Student: The target is a DUF1616 domain-containing protein from Candidatus Nomurabacteria.

Target sequence: MMVNIMLKVNFFHICENAILESGTNNVSLINIFENINANNFPAIHPVLRIVVGLENKNPGIYDVELVFLDEKAEILKIPAKVTIGTNGKGNWVHKIISYPIPRELTHQIKLNYEGKTIYTGYLTINNK

Starting binder: MVEPEIEFLPNKIRVRVRDLDTGELIEDKIKDVKDPTKAIIEIPIEKDENNRYRVRIKIEERRN

Co-folded model of the target and the binder:
């Protein structure tokens, strides 16, 4: 069998806030959401966070990439290096201030590893 | 755990890295850009042997 050396995505959430529990690797997610309402475009969302839990049995540094897009264009690309520890886990948080919303189209947030999309999150944009 | 913050400003991008445990700001970098949505942002984060975070923020602008 050709081994698919993939990072496992344990969770992927868009939220307003995240709190790290002191002395552990635990994180609390506050106000998980999947939609943004806007009444004109281009718009912004003041603050959001992307929180991802990754797993692989091999500890190490993994090169990953978040790509934010709608069906018309790429919005944002964030390459990152994520450390997976000896427990096989690596959690990762990005805070985005003034998140851009160019048009009333759903955003896809793709997590890429080694040229492959290993997870796709969705953020629906509603005109309200 | 650390939290990168990416802030879109008129003609600028600000990237900060914050320790979620302590609330401390580890790194802060600003770059002037013509279109912030075309920036390439790299935020490598590692721990050294003293369990301290090492962060190198790189912000590059795509002009074409």
């Amino acid at each position: 069998m050709m081994v698919n050396i993939m990072l496992k995505v344990n969770f992927f959430h868009i939220c307003e806030n995240a709190i790290l529990e002191s002395g552990t690797n635990n994180v609390s997610l506050i106000n998980i959401f999947e939609n943004i309402n806007a009444n004109n475009f281009p718009a912004i969302h003041p603050v959001l966070r992307i929180v991802v839990g990754l797993e692989n049995k091999n500890p190490g540094i993994y090169d990953v990439e978040l790509v934010f897009l709608d069906e018309k264009a790429e919005i944002l690309k964030i390459p990152a290096k994520v450390t997976i520890g000896t427990n096989g886990k690596g959690n990762w948080v990005h805070k985005i201030i003034s998140y851009p919303i160019p048009r009333e189209l759903t955003h896809q947030i793709k997590l890429n590893y080694e040229g492959k999309t290993i997870y796709t999150g969705y953020l629906t944009i509603n005109n309200k | 755990m650390v939290e990168p913050e990416i802030e879109f400003l008129p003609n600028k991008i600000r990237v900060r890295v914050r320790d979620l445990d302590t609330g401390e700001l580890i790194e802060d970098k600003i770059k002037d850009v013509k279109d912030p949505t075309k920036a390439i942002i790299e935020i490598p984060i590692e721990k050294d042997e003293n369990n301290r975070y090492r962060v190198r923020i790189k912000i590059e602008e795509r002009r074409n």

All structures and changes in binding here are computed predictions rather than measurements.

What does the replacement I6E do in the binder's first strand?

Tutor: It is predicted to weaken binding. Ile6 rests against target Ile78, and its backbone hydrogen-bonds to target Lys95 and Ile97. With glutamate, the binder cannot be placed reliably, perhaps because a charge suits that hydrophobic neighbour poorly. The starting design remains the incumbent, the best so far.

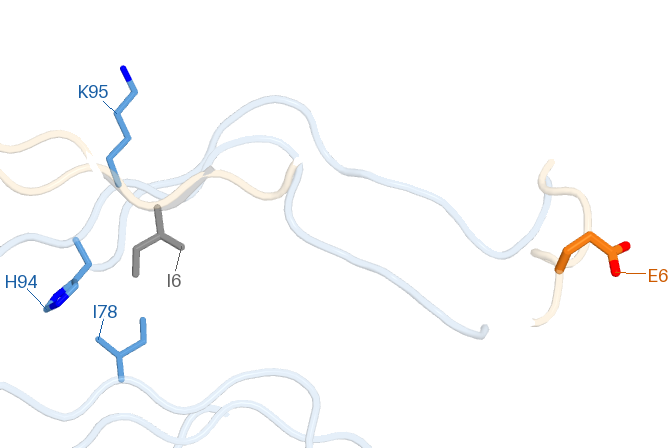
I6E laid onto the earlier design's pose near target Ile78, His94 and Lys95, with the old side chain gray, the new one orange and target residues blue. Here and below, any dashes link polar atoms that lie close in one sampled model; the description keeps to bonds found in a majority of the models.

Student: What about I6T?

Tutor: Predicted binding is about unchanged, so Ile6 stays. Threonine keeps the backbone pairing and trades contact with target Ile78 for a hydrogen bond to target His94, which may compensate. Binder Asp21 also gains a hydrogen bond to target Ser22.

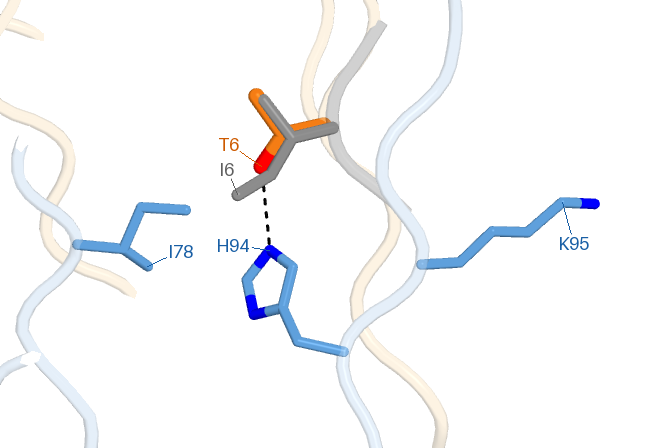
I6T with target Ile78, His94 and Lys95.

Student: And E7W, next along the strand?

Tutor: Predicted binding is much the same, and Glu7 stays. Both side chains lie against target Ile97, so the large ring appears to add little, although binder Arg62 makes further contact with target Glu74.

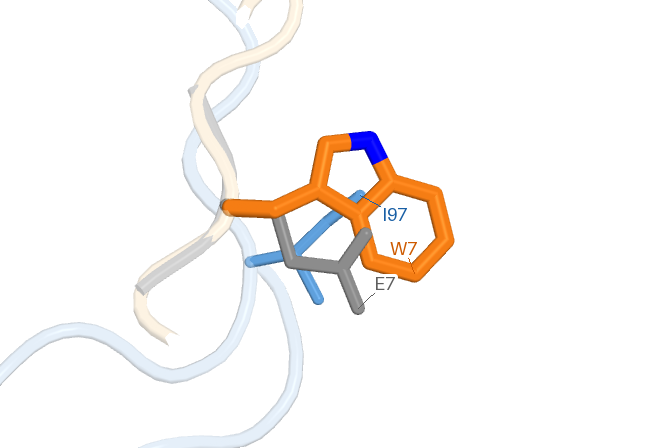
E7W beside target Ile97.

Student: How does A39L fare in the fourth strand?

Tutor: This design is a better predicted binder and becomes the incumbent. Ala39 has no consistent target contact, whereas Leu39 forms a backbone hydrogen bond with target Lys77. Leucine may help seat its strand against the target's. Binder Ile40 also meets Lys77, though binder Arg62 brings a like charge near that lysine and binder Thr37 leaves target Pro100.

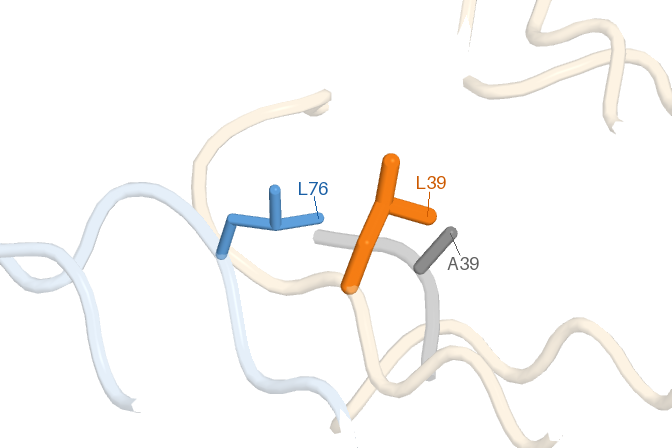
A39L beside target Leu76.

Student: What happens with E7D?

Tutor: Predicted binding is far weaker, so Glu7 stays. Glutamate touches target Ile97, but the aspartate design has no dependable bound structure. Its shorter side chain and lower preference for strands are possible reasons.

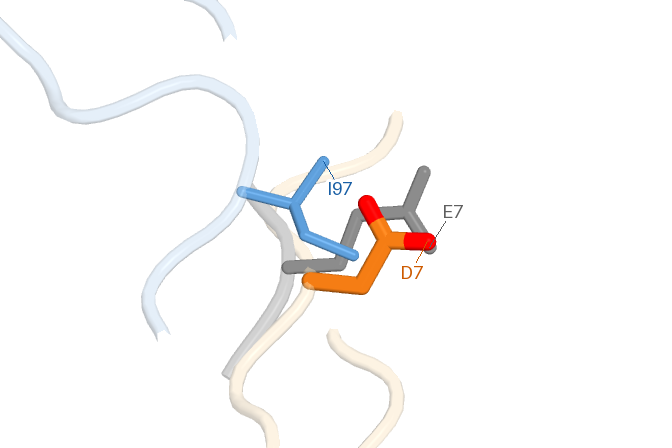
E7D beside target Ile97.

Student: And P44D, in the fifth strand?

Tutor: Predicted binding is improved, and the replacement is kept. Pro44 makes no lasting contact, while Asp44 lies against target Lys81. Their opposite charges may help, although no salt bridge is modelled.

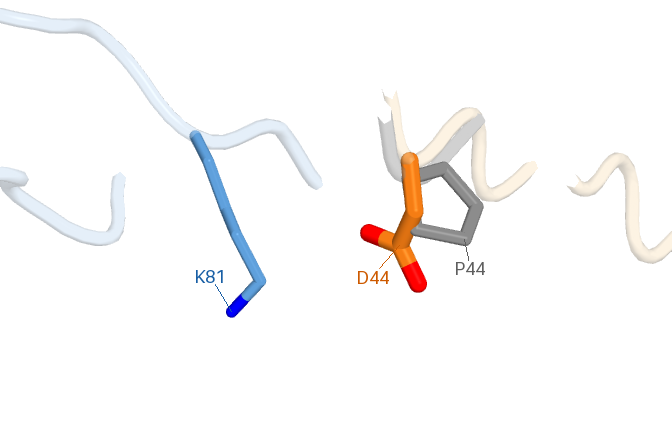
P44D beside target Lys81.

Student: What does R16W do in the second strand?

Tutor: It gives a poorer predicted binder and is dropped. Arg16 only grazes target Ile97, and tryptophan makes fuller contact with it. That gain does not explain the result.

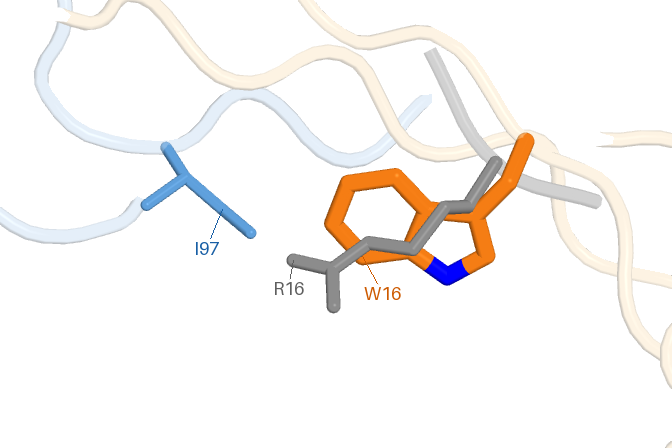
R16W beside target Ile97.

Student: Back in the first strand, what about E3W?

Tutor: Predicted binding is essentially unchanged. Glu3 forms a salt bridge with target Arg49 and touches target Val93 and Lys95. Tryptophan keeps Val93 and swaps the others for target Ala18, Ile19, Leu20 and Val27, while binder Asp21 loses its bond to target Ser22. The hydrophobic gains may offset the polar losses. Glu3 stays.

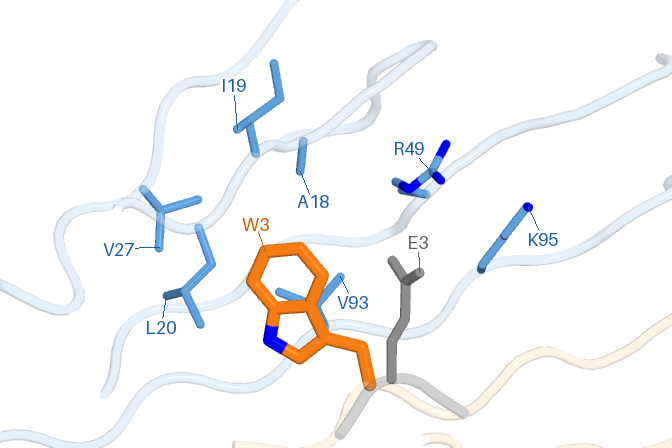
E3W among target Ala18, Ile19, Leu20, Val27, Arg49, Val93 and Lys95.

Student: How do F8L and D21V fare together?

Tutor: Predicted binding is reduced, and neither is kept. Phe8, in the first strand, nestles among target Leu76, Ile96, Ser98 and Pro100. Leucine retains only Pro100 and the backbone bond to target Ile97. In a binder loop, Val21 lacks aspartate's hydrogen bond to target Ser22, and binder Glu5 also loses its salt bridge with target Lys95. Either replacement could be responsible.

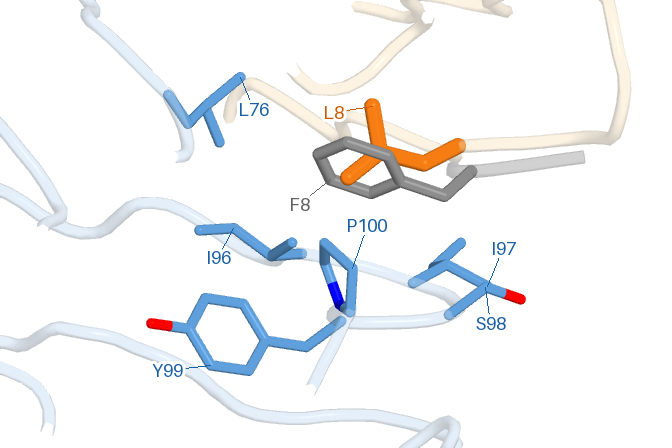
F8L with target Leu76, Ile96, Ile97, Ser98, Tyr99 and Pro100.

Student: What does I6E do on the present incumbent?

Tutor: It makes a far poorer predicted binder, so Ile6 stays. Isoleucine's contact with target Ile78 and its backbone pairing again give way to an uncertain placement, consistent with a negative charge being unwelcome here.

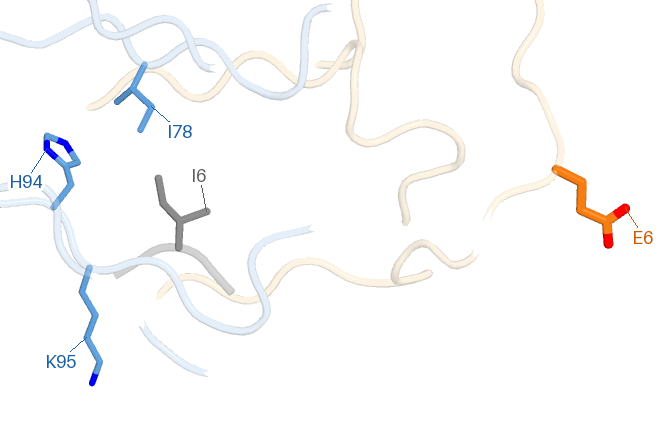
I6E laid onto the earlier design's pose, with target Ile78, His94 and Lys95.

Student: And E42P, between the fourth and fifth strands?

Tutor: It is predicted to strengthen binding and joins the incumbent. Both residues rest on target Pro79, so the contacts offer no clear explanation. Proline's ring may hold the loop in a suitable shape.

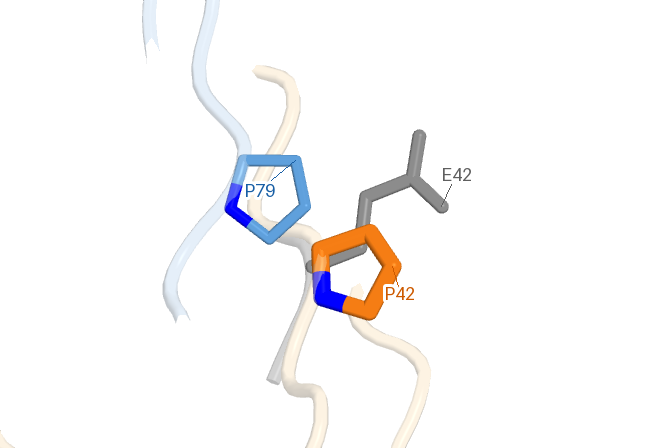
E42P beside target Pro79.

Student: What about I40V nearby?

Tutor: Predicted binding stays about level, and Ile40 remains. Valine touches target Lys77 and Pro79 as isoleucine does, suggesting that the extra methyl group matters little.

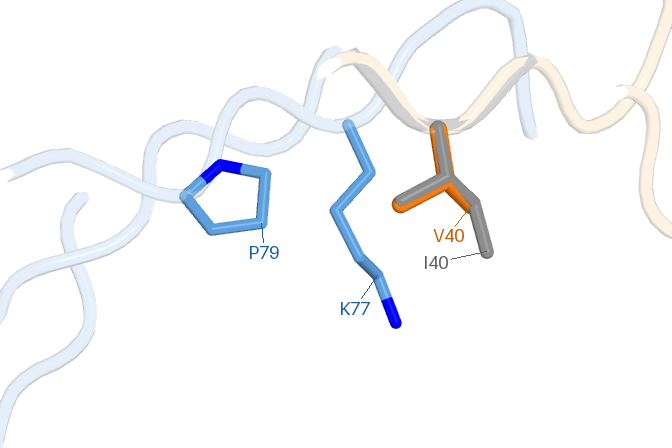
I40V with target Lys77 and Pro79.

Student: What does F8T do?

Tutor: Predicted binding is greatly reduced, so Phe8 stays. Threonine keeps the backbone bond to target Ile97 and the contact with target Pro100, and hydrogen-bonds to the backbone of target Ser98. However, the ring's packing against target Leu76, Ile96 and Ser98 disappears. Binder Ile41 also loses Leu76, though binder Thr37 regains Pro100. A small polar side chain probably leaves this largely hydrophobic patch underfilled.

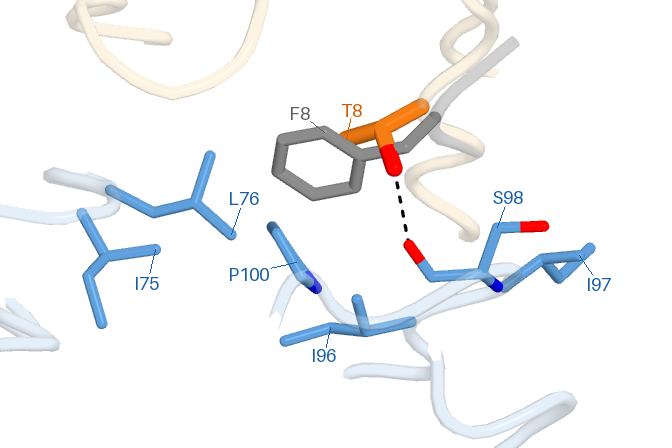
F8T with target Ile75, Leu76, Ile96, Ile97, Ser98 and Pro100.

Student: And P10G in a loop, together with E60K in the sixth strand?

Tutor: Predicted binding is stronger, and both are carried forward. Neither position steadily touches the target before or after. Elsewhere, binder Thr37 gains contact with target Pro100, and binder Arg62 settles against target Glu74 and hydrogen-bonds to its backbone. The effect seems indirect and cannot be assigned to either replacement alone.

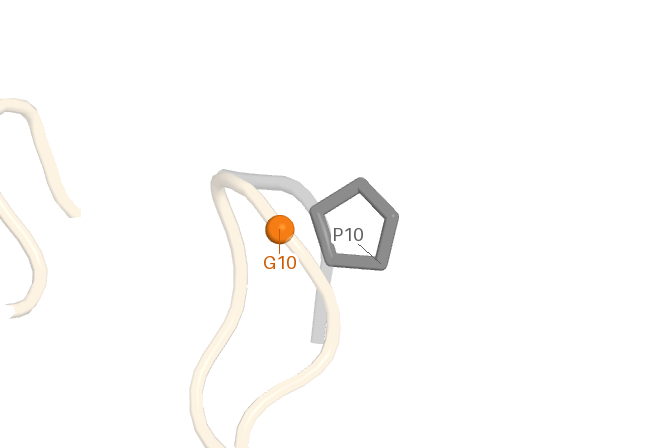
P10G, with no target residue close enough to be drawn.

Student: How does R56K fare, also in the sixth strand?

Tutor: Predicted binding is about unchanged, so Arg56 stays. The positive charge is conserved, and neither side chain consistently reaches the target.

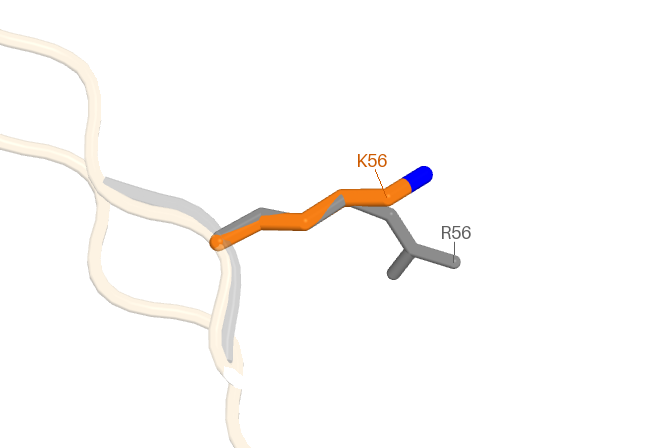
R56K, with no target residue near enough to show.

Student: What about E7Q?

Tutor: It leaves predicted binding much as it is, and Glu7 remains. Glutamine keeps the contact with target Ile97. Since tryptophan is also tolerated and aspartate is not, reach or strand preference probably matters more here than charge.

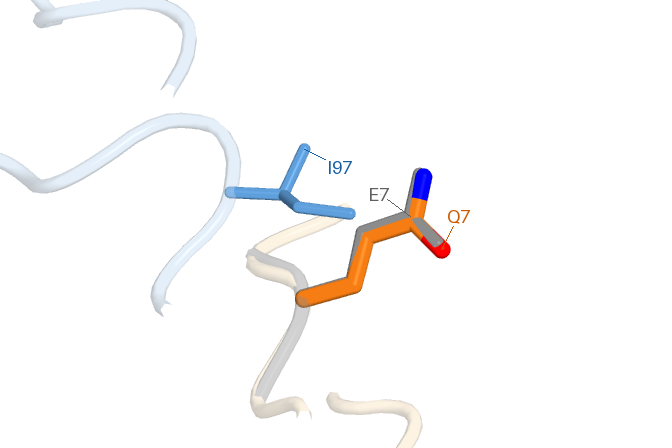
E7Q beside target Ile97.

Student: And I6A?

Tutor: Predicted binding is much weaker, and the incumbent stands. Alanine keeps the backbone bonds to target Lys95 and Ile97 but loses target Ile78, without threonine's possibly compensating hydrogen bond. Binder Met1 gains target Val93, but binder Thr37 leaves target Pro100, and binder Leu39 and Arg62 lose hydrogen bonds to the backbones of target Ile75 and Glu74, respectively.

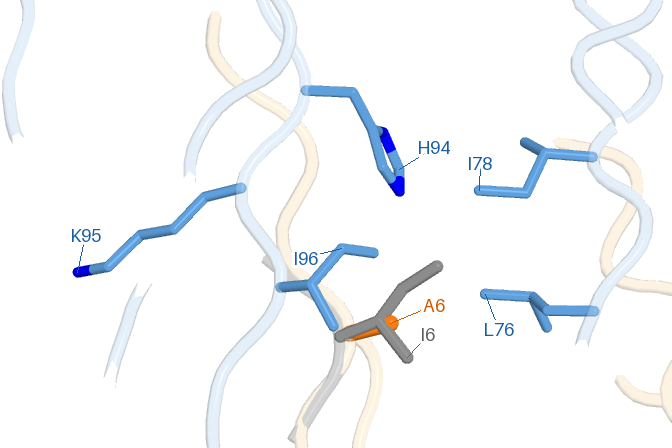
I6A with target Leu76, Ile78, His94, Lys95 and Ile96.

Student: Which design is best overall?

Tutor: The one carrying P10G, A39L, E42P, P44D and E60K. It is a far better predicted binder than the start, with a confidently modelled interface.

Final sequence: MVEPEIEFLGNKIRVRVRDLDTGELIEDKIKDVKDPTKLIIPIDIEKDENNRYRVRIKIKERRN

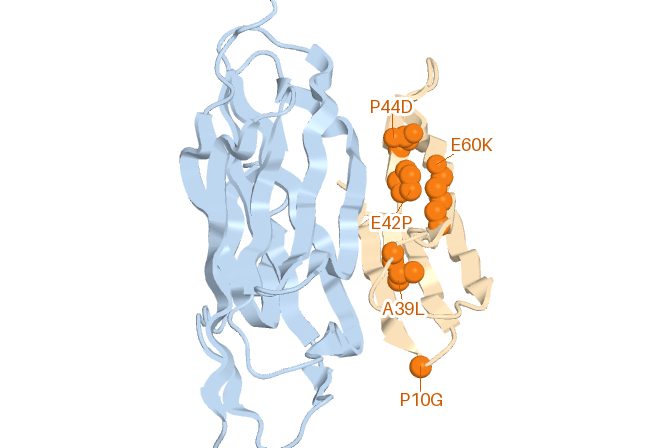
The whole final complex, with the target pale blue, the binder pale orange and side chains that differ from the start as orange spheres.

Student: So what does this target want from a binder?

Tutor: The predictions favor backbone pairing along two target strands. Binder Pro4, Ile6 and Phe8 pair with target Lys95 and Ile97, while binder Leu39, Ile41 and Ile43 pair with target Ile75, Lys77 and Pro79.

Among binder side chains, they favor a large hydrophobic ring at position 8, against target Leu76 and Ile96, and a beta-branched residue, isoleucine or threonine, at 6. Leucine is preferred at 39, proline at 42, and aspartate at 44 beside target Lys81. Gly10 and Lys60 are supported only as a pair.

Binder Glu3, Glu5 and Arg62 complement the charges of target Arg49, Lys95 and Glu74, although tryptophan serves about as well at 3. Binder position 7 accepts glutamate, glutamine or tryptophan, and 40 accepts isoleucine or valine. The predictions argue against glutamate or alanine at 6, aspartate at 7, threonine at 8 and tryptophan at 16.